Interviewer: The target is an acyltransferase from Bacillota: MRIGFSDVGTIDVREKKTIWDNQGEIVLNGTIDIGAGSRISNKGHLVFGNNVHFTANADIICHKKIEFGEENLISWDCLFMDTDFHKVYSIKNLEKQLNEPKPIYIGKNVWIGCRCTILKGSSIEGESIVAAGTTISKKYMDRNIIIGSNNKILKQQITWRF

The starting minibinder is: GYHITLPSRGDVLLLLPGGFRVEIDVRPADEDDDDRFLVDVRVRNRRRDIDDRQRKTIRNGETLEVPLDDDVPPLNIRVLRR

Predicted starting complex, target first:
Amino acid sequence: MRIGFSDVGTIDVREKKTIWDNQGEIVLNGTIDIGAGSRISNKGHLVFGNNVHFTANADIICHKKIEFGEENLISWDCLFMDTDFHKVYSIKNLEKQLNEPKPIYIGKNVWIGCRCTILKGSSIEGESIVAAGTTISKKYMDRNIIIGSNNKILKQQITWRF
Amino acid sequence: GYHITLPSRGDVLLLLPGGFRVEIDVRPADEDDDDRFLVDVRVRNRRRDIDDRQRKTIRNGETLEVPLDDDVPPLNIRVLRR
Repeated sequence: MRIGFSDVGTIDVREKKTIWDNQGEIVLNGTIDIGAGSRISNKGHLVFGNNVHFTANADIICHKKIEFGEENLISWDCLFMDTDFHKVYSIKNLEKQLNEPKPIYIGKNVWIGCRCTILKGSSIEGESIVAAGTTISKKYMDRNIIIGSNNKILKQQITWRF
Repeated sequence: GYHITLPSRGDVLLLLPGGFRVEIDVRPADEDDDDRFLVDVRVRNRRRDIDDRQRKTIRNGETLEVPLDDDVPPLNIRVLRR
């Protein structure tokens, strides 16, 4: 496992401390690069496939389950969060929490552009791209797509290379 | 046990199960030397009464073994020049 390396010229490796906070289970199914300034907080089940690369300043907050498939490129300043931290209740039923943690699944061969936010319950099937600056909050069942803002599929039948 | 590889300059905090807090700082041993690195490691665990600090100079690609406790696998730190 590599921690704290940077391939981005605008990142100062000493400006932001890299933090690995694991209080749950982390599974490493091969090589992972966690770039400089990245912060992992795991209390749940966090899984990394082979050849997963976080360029820099990735924030991963796992309370339930986050899984990354093989051959993923995650660009800088991305946030993965399977929880909202604070509980939300309906005023009509104060005993029922509305926002339980929900798993995140990232398929094989996914390129996530810089400054993306991947929220609880999100799923990306694989062979796909998330455009820079996108927030994902739902399940995408298609392969070979580009996903953009407002939960839009911007292109279909695409491929990308490392 | 953990096996981690760090760059020639790095500041890493590991918070591990069982109450372990490990702070690691890596920097060149000398401003003019790109093959030797000063690795400063502090292992703390309040419940086990552990506060251990070591400072070692290692060469590029060399591994430093850092004990956590007798019943816990050690941490292995390698530095690679980038």

Designer: All structures and outcomes here are computed, so statements about binding describe the quality of a predicted interface, untested by experiment.

Interviewer: The first mutant is Thr57Val, in the binder's fifth strand, where the threonine has no lasting contact with the target. What happens?

Designer: It ranks about level with the starting design, which remains the parent, the design that replacements are made on. Valine makes no lasting contact either, so the interface probably doesn't register the swap.

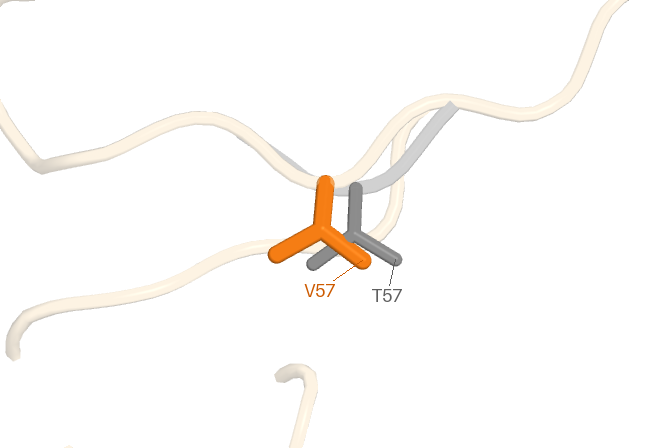
Thr57Val, with the old side chain gray and the new one orange; target residues, blue in close-ups, are too distant to appear here. These views use one predicted model apiece and draw its polar contacts as dashes; the text goes by what most predictions agree on, which may be fewer bonds.

Interviewer: Binder Thr5, in the first strand, forms backbone hydrogen bonds with target Met1 and Ile3 and rests against Arg2 and Phe5. What does Thr5Ile do?

Designer: Predicted binding is essentially unchanged, and the parent stays. Isoleucine keeps the same contacts. Strand pairing uses the main chain, and both residues are beta-branched and suit a strand, which may make them interchangeable here.

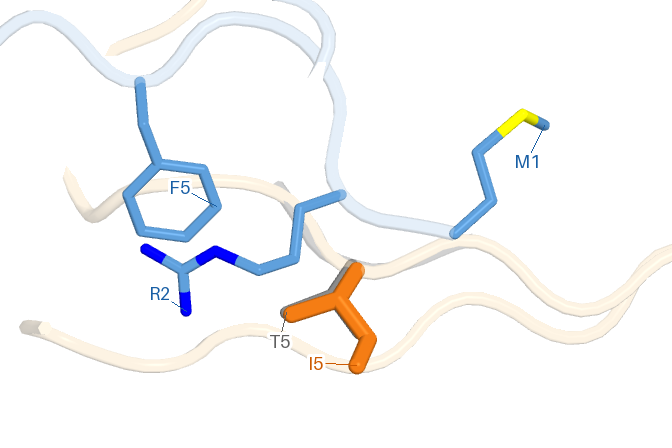
Thr5Ile beside target Met1, Arg2 and Phe5.

Interviewer: Next door, binder Leu6 sits against target Ile3. How does Leu6Lys fare?

Designer: It is predicted to weaken binding, so leucine stays. Lysine only grazes target Ile3 and Phe5. Binder Ile4 also loses its contact with Ile3, and binder Asp11 its salt bridge to target Lys17. A charge in this hydrophobic patch probably unsettles the surrounding interface.

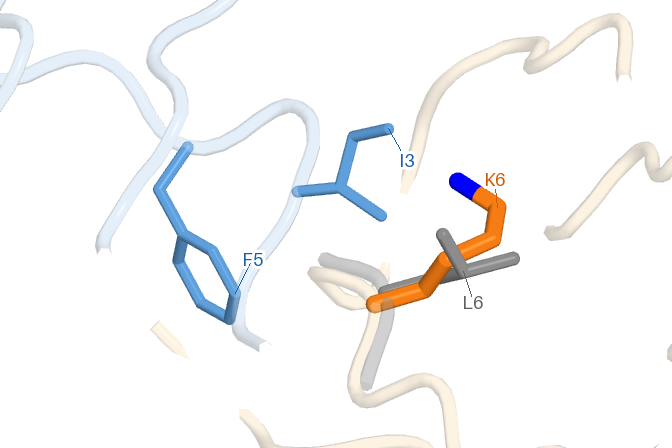
Leu6Lys with target Ile3 and Phe5.

Interviewer: Now Val12Asp comes with Pro17Asn. Binder Val12, in the second strand, also touches target Ile3, while Pro17, in a loop, meets target Asn22. What is the result?

Designer: The mutant ranks lower and is dropped. Asn17 gains hydrogen bonds to the backbone of target Asn22 and Gly24 and contacts Gln23, but Asp12 only brushes Ile3 and nearby target residues. Losing hydrophobic contact may outweigh the added bonds, though the two replacements can't be judged separately.

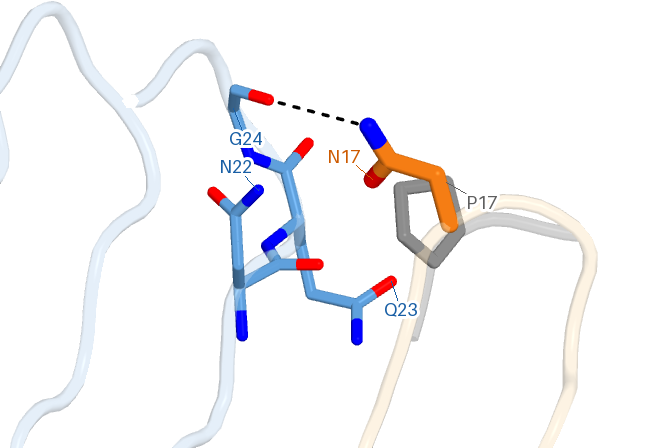
Pro17Asn near target Asn22, Gln23 and Gly24.

Interviewer: Binder Leu14, in the second strand, lies against target Trp20. What about Leu14Trp?

Designer: That is expected to hurt badly, and the parent keeps leucine. The mutant can't be placed reliably on the target, so its contacts are unknown. Plausibly, a rigid indole is too bulky for the space beside Trp20.

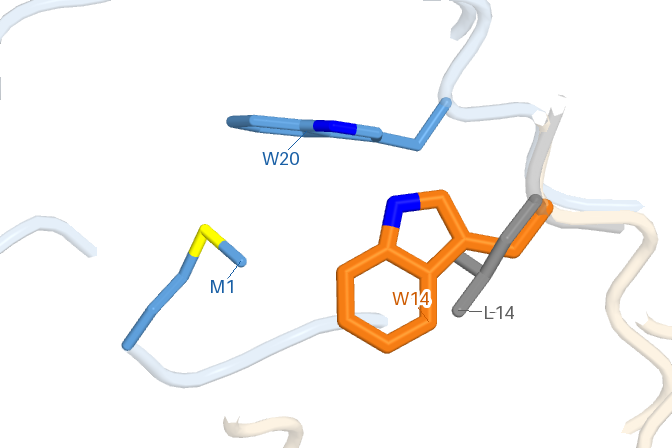
Leu14Trp laid onto the parent's pose, with target Met1 and Trp20.

Interviewer: In the first strand, binder His3 has only slight contact with target Met1. How does His3Asn compare?

Designer: It ranks higher and becomes the parent. Asn3 forms a backbone hydrogen bond with Met1. Since that bond joins main chains, the smaller side chain may act indirectly, letting the end of the strand settle against the target.

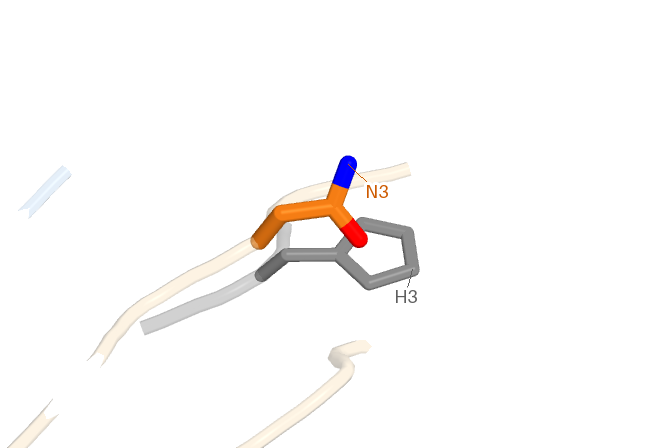
His3Asn, with no target residue near enough to be drawn.

Interviewer: Next are Gln54Ile and Arg82Gln together. Binder Gln54, in the fifth strand, has no persistent target contact. Arg82, at the binder's tail, touches target Phe5 and forms a salt bridge with Asp7, while lying close to Arg2. What follows?

Designer: The pair is predicted to strengthen binding, and both are carried forward. Gln82 still touches Phe5 and hydrogen bonds to the backbone of target Ser6. Relieving repulsion from Arg2 may be worth more than the salt bridge. Ile54 stays off the interface but could favor its own strand, so neither replacement gets sole credit.

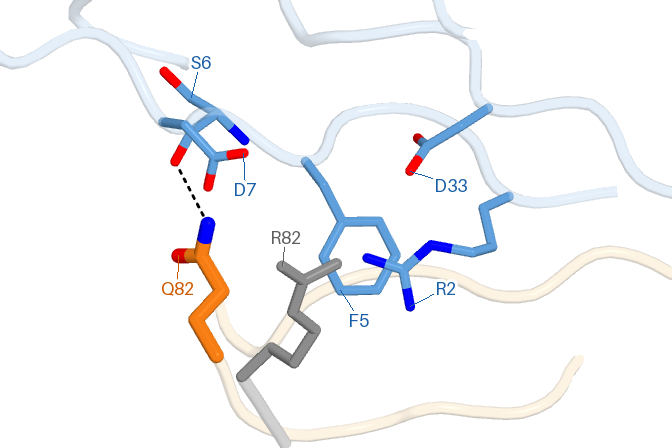
Arg82Gln among target Arg2, Phe5, Ser6, Asp7 and Asp33.

Interviewer: Binder Leu16, in the second strand, only skims target Trp20, Asn22 and Gln23. Does Leu16Lys matter?

Designer: It ranks far lower, and the parent stands. Lysine still skims Asn22 and Gln23, but no longer Trp20. Backbone hydrogen bonds vanish between binder Asn3 and target Met1, and between binder Leu15 and target Gln23. A long, charged side chain may disturb how both strands sit, even from a position with little direct contact.

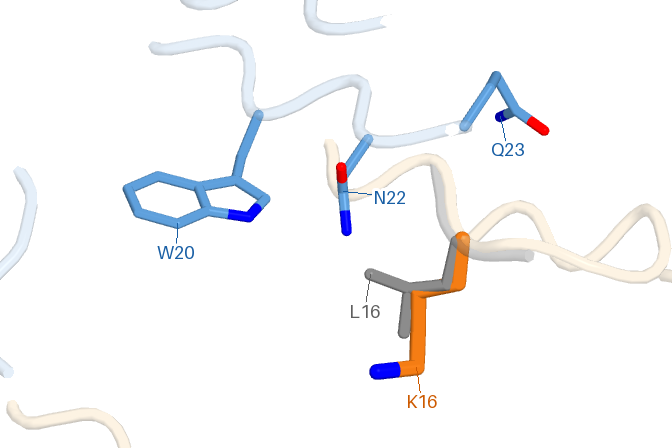
Leu16Lys alongside target Trp20, Asn22 and Gln23.

Interviewer: Back to binder Val12 and its contact with target Ile3. What does Val12Gln do alone?

Designer: A large weakening of binding is predicted, so valine stays. Glutamine hydrogen bonds to target Thr18 but gives up Ile3. Together with the earlier aspartate mutant, this suggests the position needs a hydrophobic side chain, and that a polar bond is a poor substitute.

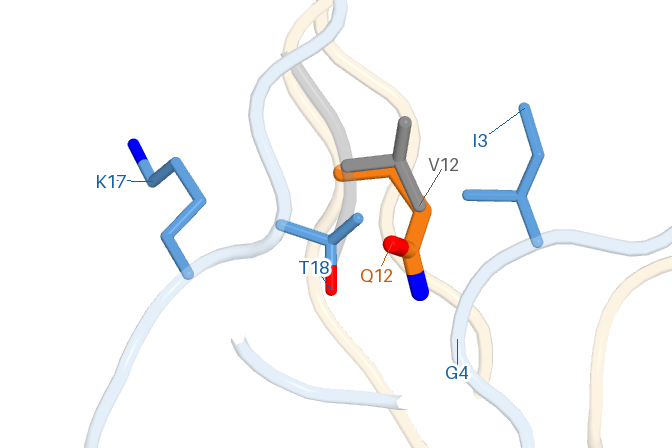
Val12Gln with target Ile3, Gly4, Lys17 and Thr18.

Interviewer: In the current parent, Tyr2 of the first strand makes only glancing contact with target Trp20 and Asn22. And Tyr2Met?

Designer: It is expected to help, and this mutant is the new parent. Methionine nestles against Trp20, probably because its flexible, sulfur-containing chain fits the ring more easily than tyrosine does. Binder Asn3 loses its backbone bond to target Met1, so that bond appears dispensable.

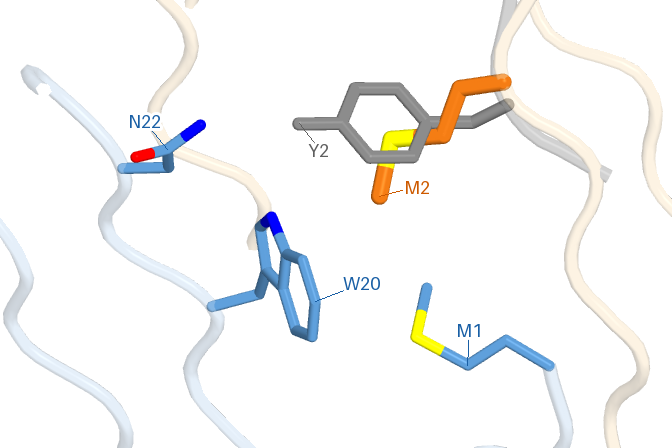
Tyr2Met near target Met1, Trp20 and Asn22.

Interviewer: Binder Asp11, in the second strand, lies against target Lys17, forms a salt bridge with it, and pairs with the backbone of Thr18. What happens with Asp11Val?

Designer: The ranking hardly moves, so aspartate is retained. Valine keeps the Lys17 contact and the backbone bond. Binder Glu23 now supplies a salt bridge to Lys17, binder Arg9 reaches target Val13, and binder Leu13 loses touch with Lys17. These gains and losses may simply cancel.

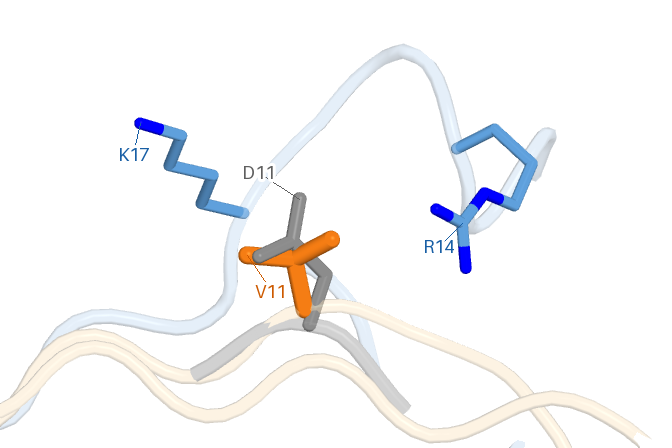
Asp11Val beside target Arg14 and Lys17.

Interviewer: Now take Leu15Tyr with Gln82Arg. Binder Leu15, in the second strand, pairs with the backbone of target Trp20 and Asn22, touches Asp21 and bonds through its backbone to Gln23. Binder Gln82 bonds to the backbone of target Ser6. How do they do?

Designer: Together they are expected to hurt, and neither is kept. Tyr15 preserves the pairing and adds contact with target Ile19, but loses the Gln23 bond. Arg82 keeps the Ser6 bond and regains the salt bridge to target Asp7. Meanwhile, target Lys17 loses its salt bridge with binder Asp11 and its contact with binder Leu13. The larger ring may shift the strand, but the returning arginine could also be responsible.

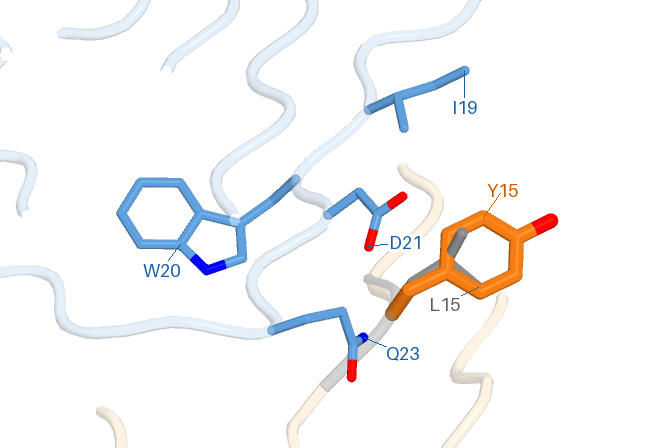
Leu15Tyr with target Ile19, Trp20, Asp21 and Gln23.

Interviewer: Binder Leu16 still lightly touches target Trp20, Asn22 and Gln23. What about Leu16Thr?

Designer: It comes out about even, leaving the parent in place. Thr16 makes a backbone hydrogen bond to Gln23 as binder Leu15 loses its own. Binder Pro17 meets Gln23, and binder Asn3 pairs with target Met1 again. Leucine is apparently not essential, so lysine's problem was more likely its charge or length.

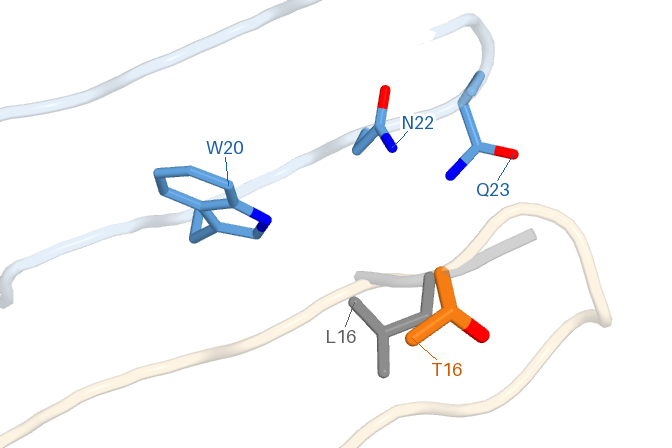
Leu16Thr next to target Trp20, Asn22 and Gln23.

Interviewer: Consider Thr5Val with Pro7Trp. Binder Thr5 pairs with target Met1 and Ile3 and touches Arg2 and Phe5. Pro7, in the following loop, rests on target Gly4 and Phe5. Where does this mutant rank?

Designer: Far lower, so both are discarded. Val5 keeps the pairing and Arg2 but loses Phe5. Trp7 touches Phe5 but not Gly4, and binder Leu6 comes away from target Ile3. Because isoleucine was tolerated at position 5, I suspect the bulky tryptophan displacing a compact proline, though no mutant isolates it.

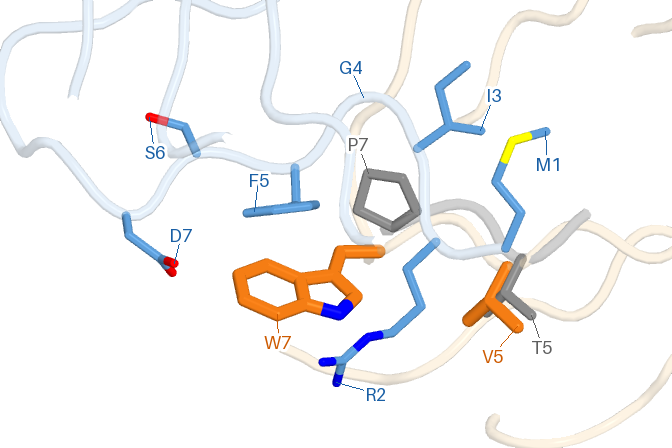
Thr5Val and Pro7Trp along the target stretch from Met1 to Asp7.

Interviewer: Returning to binder Leu14, which leans on target Trp20, what does Leu14Met do?

Designer: No real change in binding is predicted, and leucine remains. Methionine keeps the Trp20 contact. A flexible hydrophobic chain of similar size seems to fit where tryptophan does not.

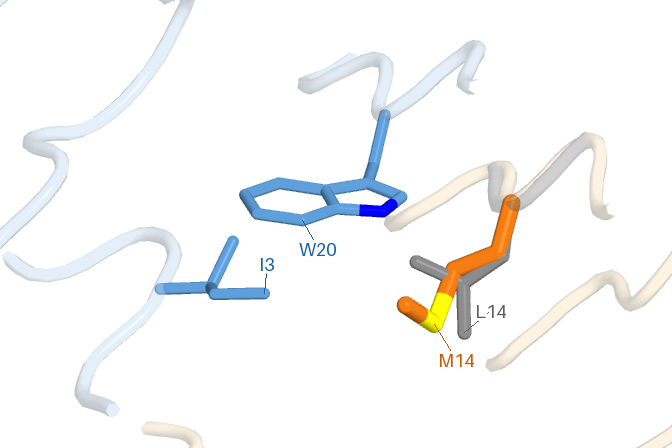
Leu14Met with target Ile3 and Trp20.

Interviewer: Which design is best overall?

Designer: The one carrying Tyr2Met, His3Asn, Gln54Ile and Arg82Gln. It ranks far higher than the start, and its interface is predicted with confidence.

Its sequence is: GMNITLPSRGDVLLLLPGGFRVEIDVRPADEDDDDRFLVDVRVRNRRRDIDDRIRKTIRNGETLEVPLDDDVPPLNIRVLRQ

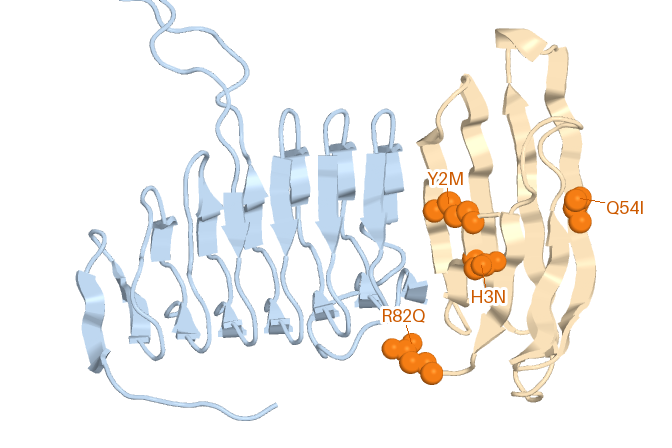
The final complex, with the target pale blue, the binder pale orange and the side chains from Tyr2Met, His3Asn, Gln54Ile and Arg82Gln as orange spheres.

Interviewer: So what does this target want from a binder?

Designer: The predictions favor two strands that pair with its backbone. Binder position 5 pairs with target Met1 and Ile3, while positions 11, 13 and 15 pair along target Thr18, Trp20 and Asn22. Positions 5 and 11 accept beta-branched hydrophobic replacements that preserve those bonds.

Around that framework, they favor moderately sized hydrophobic side chains: binder Ile4, Leu6 and Val12 against target Ile3, binder Leu13 against target Lys17 and Ile19, and binder Met2 plus leucine or methionine at 14 against target Trp20. Binder Pro7 covers target Gly4 and Phe5. Asparagine is preferred to histidine at 3, and neutral glutamine may suit 82, though that evidence comes only from paired replacements.

They argue against lysine at 6 or 16, polar residues at 12, and tryptophan at 14, and less certainly against large rings at 7 and 15. Here, an added hydrogen bond is not expected to repay the loss of hydrophobic contact with target Ile3.